# Shaping an antibody Fv against a cupin protein

An arginine stood out at this site, a long, positively charged side chain in a loop rich in acidic residues, glycines and prolines. It lay near the C-terminus of the target, a quercetin dioxygenase-like cupin family protein from Actinomycetes.

Target sequence: MRVTETPNAVMTTYASPTQGSQELSVWRVEMKATAQGPVHVVDSEQVWTGLSGHARISLGTEELELKAGEALVLPAGVERQVTATEDFTAVVSGYGHAKVSVPGEDTDRGTPPWIS

Starting antibody Fv: VH: EVQLLESGGGLVQPGGSLRLSCAASGFTSEFARESWVRQAPGKGLEWVSSIIFGSYFIYYADSVKGRFTISRDNSKNTLYLQMNSLRAEDTAVYYCARDNYEEPGDPNGLDVWGQGTTVTVSS VL: QAVLTQPASLSASPGASASLTCTLRSGISVGRYNIYWYQQKPGSPPQYLLRYYSDSYKQQGSGVPSRFSGSKDASANAGILLISGLQSEDEADYYCMIDYRSRYVFGGGTKLTVL

Here is the predicted structure of the unmutated complex.
Amino acid sequence: MRVTETPNAVMTTYASPTQGSQELSVWRVEMKATAQGPVHVVDSEQVWTGLSGHARISLGTEELELKAGEALVLPAGVERQVTATEDFTAVVSGYGHAKVSVPGEDTDRGTPPWIS
Amino acid sequence: EVQLLESGGGLVQPGGSLRLSCAASGFTSEFARESWVRQAPGKGLEWVSSIIFGSYFIYYADSVKGRFTISRDNSKNTLYLQMNSLRAEDTAVYYCARDNYEEPGDPNGLDVWGQGTTVTVSS
Amino acid sequence: QAVLTQPASLSASPGASASLTCTLRSGISVGRYNIYWYQQKPGSPPQYLLRYYSDSYKQQGSGVPSRFSGSKDASANAGILLISGLQSEDEADYYCMIDYRSRYVFGGGTKLTVL
């Protein structure tokens, strides 16, 4: 398992292309209460499965909630931002070569190290 | 805190070559967009080239494409600009700059700049 | 047909506000881009001030006073840098920038004079 820390989360990679998969990556996200991730876009689908706690997810114009035992599909090409309203953990499944971009930039930022 | 230090500038003849270096102290994010930006005497800022650290995607301004090569040495945390076939219009202060970007999706622009190194191309 | 156009100069009095514009070329919508702003004093490298995409997606540079703020004027197709409570140290060159087609494109710069 590979661990990546960001200012807003701890990412634990369970499976990814650099670890032998062909297509998929699976990782755990841990966020402390009040942590707010960045606004971003992913060029492929992700499934977020809640393990513990609660998060609010802005997805386009919608506000969604994710808690333990629930799952959400985050479609490709839609802006998202995740905010932990409690200490929050989830497992995320997505494309192992996903490209991340931000609103207002024409250049993509590549594949996050916890996905690749 | 991140600090950038350029070196390698100097006086060179038209048609000559120089290699600029930009040594970084501190953390470099895999998503950082590291760039060279130049400024001719009395003129504005002109972007020259960028490289995305982790993906190694490389971009050039049309005015330098085919003559300049951007690269980096990860073991030395150092960005390079190899400048070949230099022309008088390449005379400028060359800045190394990058976003100090720590997560995908939260751009900071070019928020870290070096002090610059001067390139003079004249006969 | 510059991608970004800035007025060459602007003057304002101490304590007043200055509104610096960065106009995008026709066919390039200001609504699509982060507008990045930089300050440059003589003999120094540029310094990042802020970026503005929308009121919900913006960023102030580290240590940049809150009297510097960004906005957009959609009808003018322009990014705006507002400097309120002008001080003599705000006299500098100001550049806007966007990431357009994977190139950083700078405006020509505005020389702000505080008189």

Every structure and binding outcome described here was predicted by computation, and none was measured. Residues are numbered sequentially along each chain. Each variant was made from, and compared with, the best design so far, called the reference.

## Variant 1: light-chain Y to W at position 53 and D to Y at position 99

The changes were light-chain Y to W at position 53, in CDR-L2, and D to Y at position 99, in CDR-L3. The starting design had no reliable placement on the target, so the old residues' contacts were unknown. The pair was disfavored by the calculation and dropped. This variant could not be placed reliably either, leaving no structural explanation.

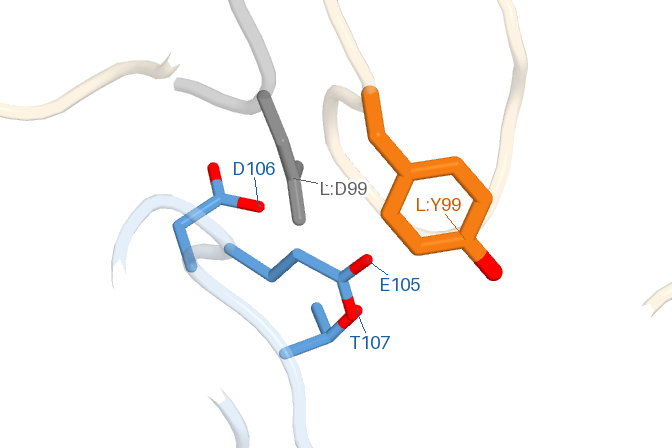
Light-chain D to Y at position 99, with the old side chain in gray, the new one in orange, and target E105, D106 and T107 in blue. Each close-up shows one of several predicted models, with close polar atoms joined by dashes; some don't hold up in repeat predictions, and the text doesn't count them.

## Variant 2: heavy-chain Y to F at position 101

Heavy-chain Y to F at position 101 removed a hydroxyl from a CDR-H3 residue whose contacts were likewise unknown. The change was predicted to improve binding, and the variant became the reference. A defined complex emerged, with the phenyl ring against target P38 and V102. These nonpolar neighbors probably suited a ring without a polar tip.

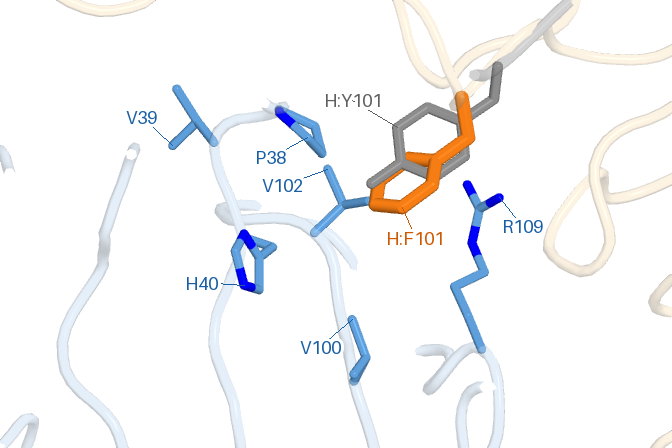
Heavy-chain Y to F at position 101 near target P38, H40, V102 and R109, with the old binder laid onto the new pose.

## Variant 3: light-chain Y to F at position 53 and D to I at position 99

Light-chain Y to F at position 53 came with D to I at position 99. The tyrosine had rested on target G104. The aspartate had lain against target E105, despite their like charges, and hydrogen-bonded to the backbone of D106 and to both backbone and side chain of T107.

A large predicted loss followed, and the reference stayed. The complex was no longer well defined. Isoleucine's inability to make side-chain hydrogen bonds was a plausible cause, though the lost tyrosine hydroxyl may also have mattered.

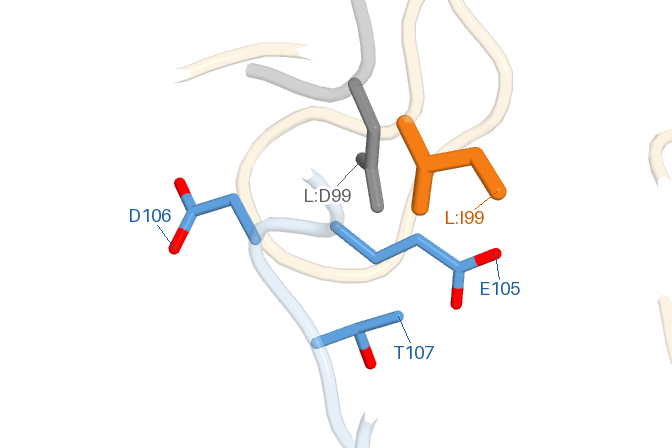
Light-chain D to I at position 99 beside target E105, D106 and T107.

## Variant 4: heavy-chain G to A at position 109 and light-chain D to K at position 99

Heavy-chain G to A at position 109 altered a CDR-H3 residue with no persistent target contact, while light-chain D to K at position 99 replaced the partner of target D106 and T107. The calculation strongly disfavored the pair, and neither change was kept. No dependable binding geometry remained. Lysine might have seemed a good match for target E105, but lost hydrogen bonds, or the methyl added to CDR-H3, may have outweighed any attraction.

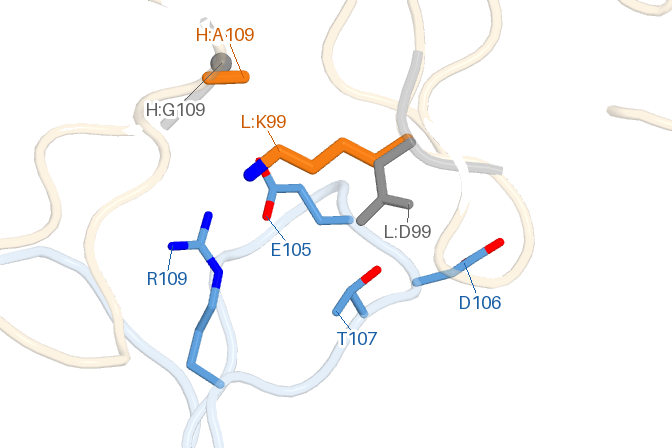
Light-chain D to K at position 99 and heavy-chain G to A at position 109, laid onto the earlier pose, with target E105, D106, T107 and R109.

## Variant 5: light-chain Y to H at position 33

In CDR-L1, light-chain Y to H at position 33 replaced a residue that had leaned on target D106 and hydrogen-bonded to it. This was predicted to be harmful and was discarded. The binder's placement became uncertain; perhaps the shorter histidine could not reach the aspartate.

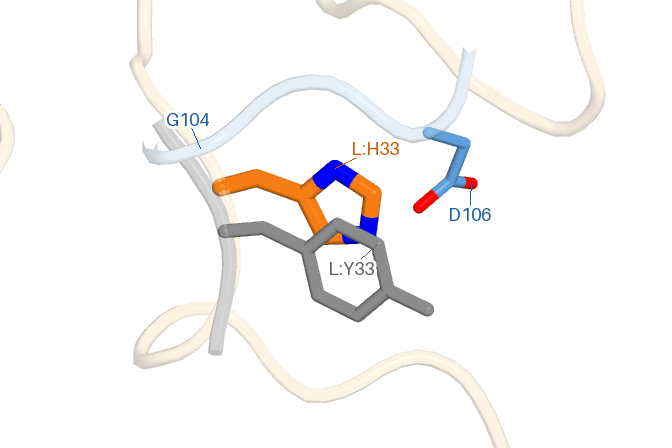
Light-chain Y to H at position 33 with target G104 and D106.

## Variant 6: heavy-chain E to W at position 102

Heavy-chain E to W at position 102 put a large aromatic group into CDR-H3. The glutamate had touched target P7, and its backbone had hydrogen-bonded to N8. Expected to be a stronger binder, this variant became the reference.

The tryptophan kept that backbone bond, hydrogen-bonded to target T6, and lay against T6, P38 and W114. Light-chain D99 and S102 also gained packing against target T107. The indole probably covered nonpolar surface that a carboxylate suited poorly.

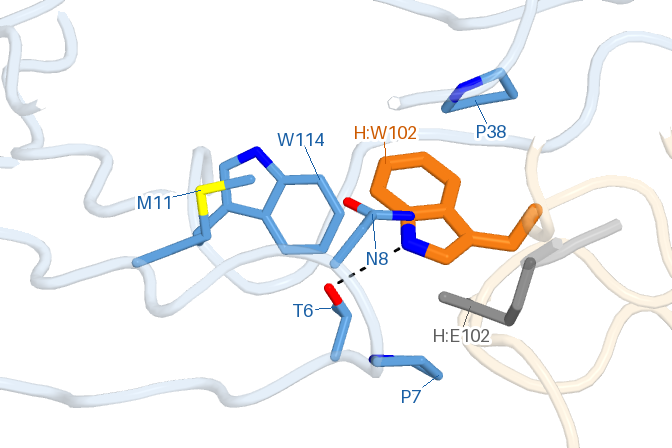
Heavy-chain E to W at position 102 among target T6, P7, N8, P38 and W114.

## Variant 7: heavy-chain W to F at position 102 and light-chain D to Q at position 99

Heavy-chain W to F at position 102 shrank the ring touching target T6, P38 and W114. Light-chain D to Q at position 99 lengthened and neutralized the residue bonded to target D106 and T107. Together they were predicted to impair binding severely, so the reference stood. No trustworthy arrangement was found. Reduced aromatic coverage, disturbed hydrogen bonds, or both could have been responsible.

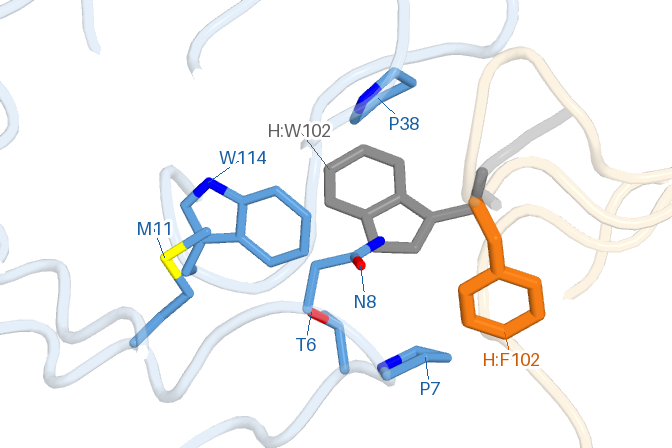
Heavy-chain W to F at position 102 among target T6, P7, N8, P38 and W114.

## Variant 8: light-chain R to S at position 103

Light-chain R to S at position 103 removed a CDR-L3 charge that had no lasting contact with the target. The result was a predicted gain, and the change was carried forward. Serine made no lasting contact either, and light-chain S102 lost its packing against target T107. The contacts did not explain this result.

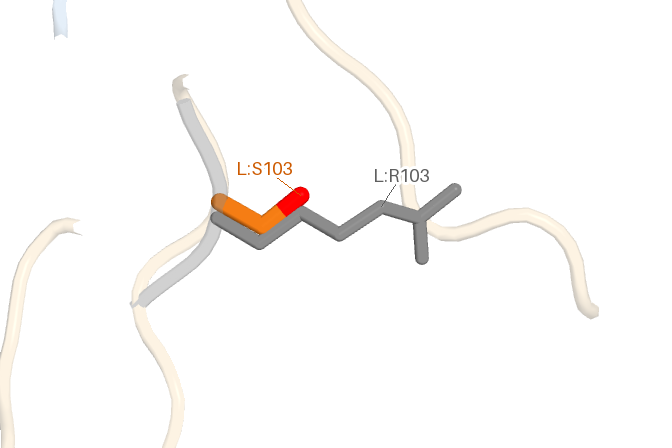
Light-chain R to S at position 103, with no target residue near enough to be drawn.

## Variant 9: heavy-chain F to Y at position 101 and light-chain Y to D at position 57

Heavy-chain F to Y at position 101 returned the hydroxyl to a ring that by now touched target P38, H40, V100, V102 and R109. Light-chain Y to D at position 57, in CDR-L2, replaced a ring lying on target V39 and P103. The variant was expected to be a much weaker binder and was set aside.

The new tyrosine retained only V102 and R109, and the aspartate made no stable contact, although light-chain N34 gained packing on target G104. Both changes put polar groups near nonpolar surface, so either may have contributed.

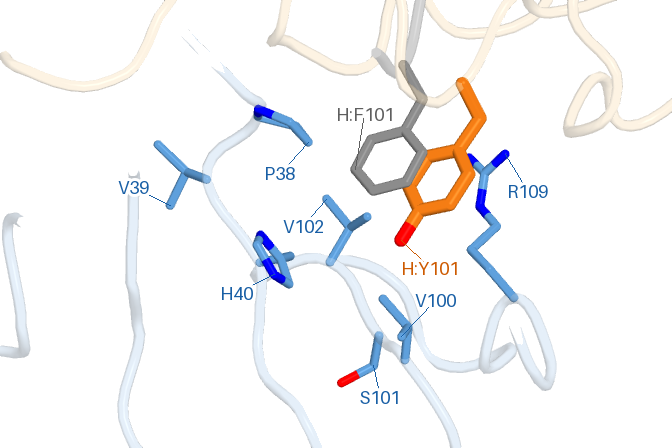
Heavy-chain F to Y at position 101 near target P38, H40, V100, V102 and R109.

## Variant 10: heavy-chain F to L at position 101

Heavy-chain F to L at position 101 exchanged the same ring, with its contacts to target P38, H40, V100, V102 and R109, for a branched aliphatic group. The calculation disfavored it, and phenylalanine stayed.

Leucine reached only V102 and R109. Elsewhere, light-chain N34 met target G104, and heavy-chain D99 came near the like-charged target E105. Hydrophobicity alone seemed insufficient, with a broad, flat side chain spanning this patch better.

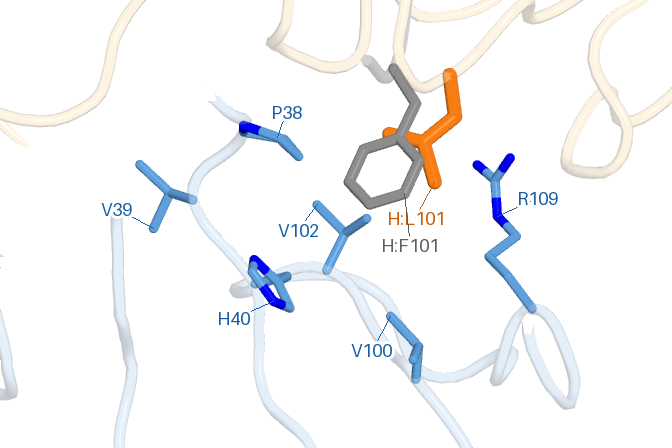
Heavy-chain F to L at position 101 near target P38, H40, V100, V102 and R109.

## Variant 11: light-chain Y to N at position 33

Light-chain Y to N at position 33 substituted a small amide for the ring that touched and hydrogen-bonded to target D106. The predicted loss was large, and tyrosine was retained. The variant had no well-defined position on the target. Since histidine and asparagine can both donate hydrogen bonds, tyrosine's advantage probably lay in its reach and packing surface.

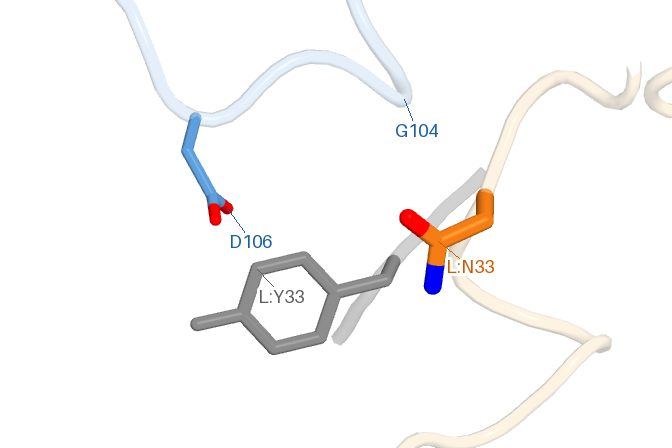
Light-chain Y to N at position 33 with target G104 and D106.

## Variant 12: heavy-chain F to W at position 101 and light-chain S to G at position 102

Heavy-chain F to W at position 101 enlarged the ring contacting target P38, H40, V100, V102 and R109. Light-chain S to G at position 102 trimmed a CDR-L3 residue that only grazed target D106 and T107. The pair was favored by the calculation, and both entered the reference.

Tryptophan traded target P38 for S101 and kept the other partners, while glycine remained at the margin of the interface. Heavy-chain F31 gained contact with target V100, light-chain N34 with G104, and light-chain Y57 with V102; heavy-chain W102 lost its backbone bond to N8. Broader packing was a likely reason, but this comparison could not separate the two changes.

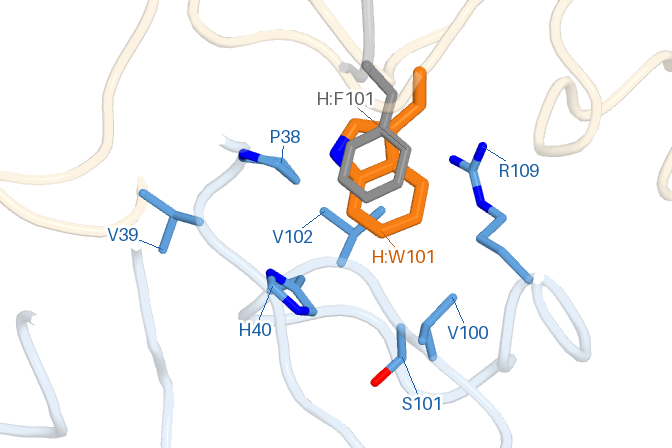
Heavy-chain F to W at position 101 near target H40, V100, S101, V102 and R109.

## Variant 13: heavy-chain W to F at position 101

Heavy-chain W to F at position 101 removed the indole from target H40, V100, S101, V102 and R109, leaving light-chain G102 in place. It was predicted to be very harmful and was not adopted. Phenylalanine regained P38 but lost H40 and S101, and heavy-chain F31 lost target V100. This isolated a predicted benefit of tryptophan, probably arising from its larger surface.

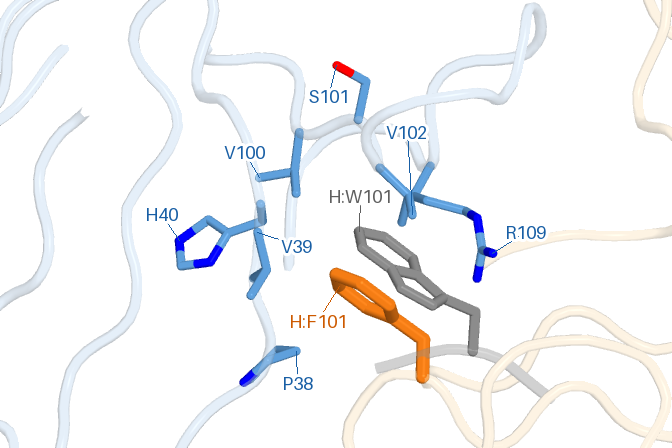
Heavy-chain W to F at position 101 near target P38, H40, V100, S101, V102 and R109.

## Variant 14: heavy-chain D to S at position 111 and light-chain R to K at position 32

Heavy-chain D to S at position 111 altered a CDR-H3 residue without a consistent target partner. Light-chain R to K at position 32, in CDR-L1, replaced an arginine salt-bridged to target D106. The combination was predicted to be helpful and became the reference.

Serine found no consistent partner either, and lysine gave up the salt bridge, merely brushing target G104. The contacts offered no explanation, and neither change could be credited alone.

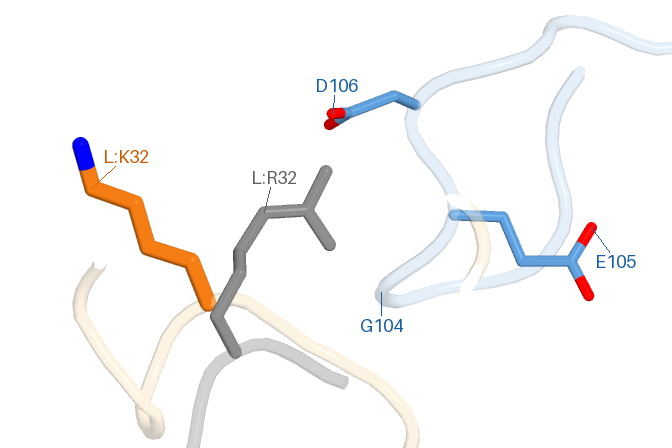
Light-chain R to K at position 32 beside target G104, E105 and D106.

## Variant 15: heavy-chain G to E at position 109

Heavy-chain G to E at position 109 added an acidic side chain where glycine now lightly touched target E105 and R109. Binding was predicted to be greatly impaired, so glycine remained.

The glutamate formed a salt bridge with R109 but also pressed against the like-charged E105, and the binder shifted. Heavy-chain F31 gained target T4 and P113 while losing V100 and its backbone bond to R109. Heavy-chain F53 gained R109, and heavy-chain E30 lost P113. Crowding and repulsion probably cost more than the salt bridge returned.

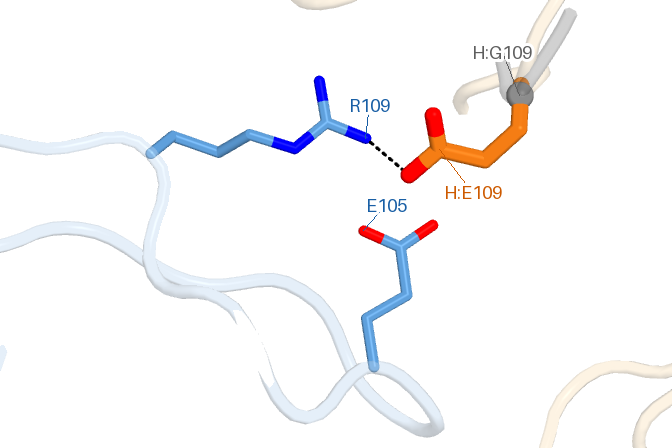
Heavy-chain G to E at position 109 with target E105 and R109, the old binder laid onto the new pose.

## Variant 16: heavy-chain W to F at position 101

Heavy-chain W to F at position 101 was now made in the reference carrying heavy-chain S111 and light-chain K32, where the indole still touched target H40, V100, S101, V102 and R109. It brought a predicted loss, and tryptophan was kept.

Phenylalanine held all those partners except V100. Heavy-chain W102 gained packing on target T6, heavy-chain P104 moved from target Q36 and G37 to P7, and heavy-chain E103 lost its hydrogen bond to N8. The smaller ring apparently altered how the neighboring stretch of CDR-H3 sat.

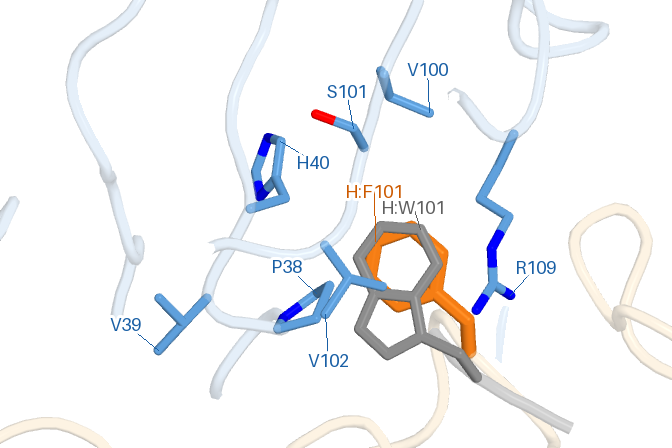
Heavy-chain W to F at position 101 with target H40, V100, S101, V102 and R109.

## The final design

Variant 14 was the best overall: VH: EVQLLESGGGLVQPGGSLRLSCAASGFTSEFARESWVRQAPGKGLEWVSSIIFGSYFIYYADSVKGRFTISRDNSKNTLYLQMNSLRAEDTAVYYCARDNWWEPGDPNGLSVWGQGTTVTVSS VL: QAVLTQPASLSASPGASASLTCTLRSGISVGKYNIYWYQQKPGSPPQYLLRYYSDSYKQQGSGVPSRFSGSKDASANAGILLISGLQSEDEADYYCMIDYRGSYVFGGGTKLTVL

It carried heavy-chain W101, W102 and S111 and light-chain K32, G102 and S103. It was expected to be a far stronger binder than the starting design, and its interface was predicted with confidence.

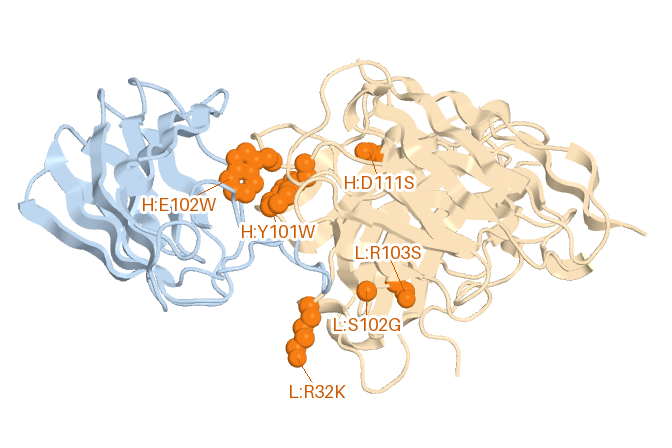
The whole final complex, with the target in pale blue, the binder in pale orange, and side chains that differ from the start as orange spheres.

## What the predictions favored for this target

The predictions favored large aromatic side chains in CDR-H3. Heavy-chain W101 covered target H40, V100, S101, V102 and R109; tryptophan was preferred there to phenylalanine, and phenylalanine to leucine or tyrosine. Heavy-chain W102, preferred to glutamate, ended against target P38, H40, V100 and W114. The target's distinctive arginine, R109, was also held by a salt bridge from heavy-chain D99 and packing from heavy-chain F31 and I52, positions that were never varied.

Along target P103 to T107, the favored designs combined tyrosine packing with hydrogen bonds. Light-chain Y33 engaged D106, light-chain Y36 bonded to E105, and light-chain Y53 and Y57 covered P103. Light-chain D99 bonded to D106 and T107, and every variant replacing it was disfavored, although each carried a second change.

The predictions argued against shrinking the side chains at heavy-chain 101 or light-chain 33, and against putting glutamate in place of heavy-chain G109 beside target E105. Simple charge pairing was a poor guide, since a favored variant lost a salt bridge and a strongly disfavored one gained one.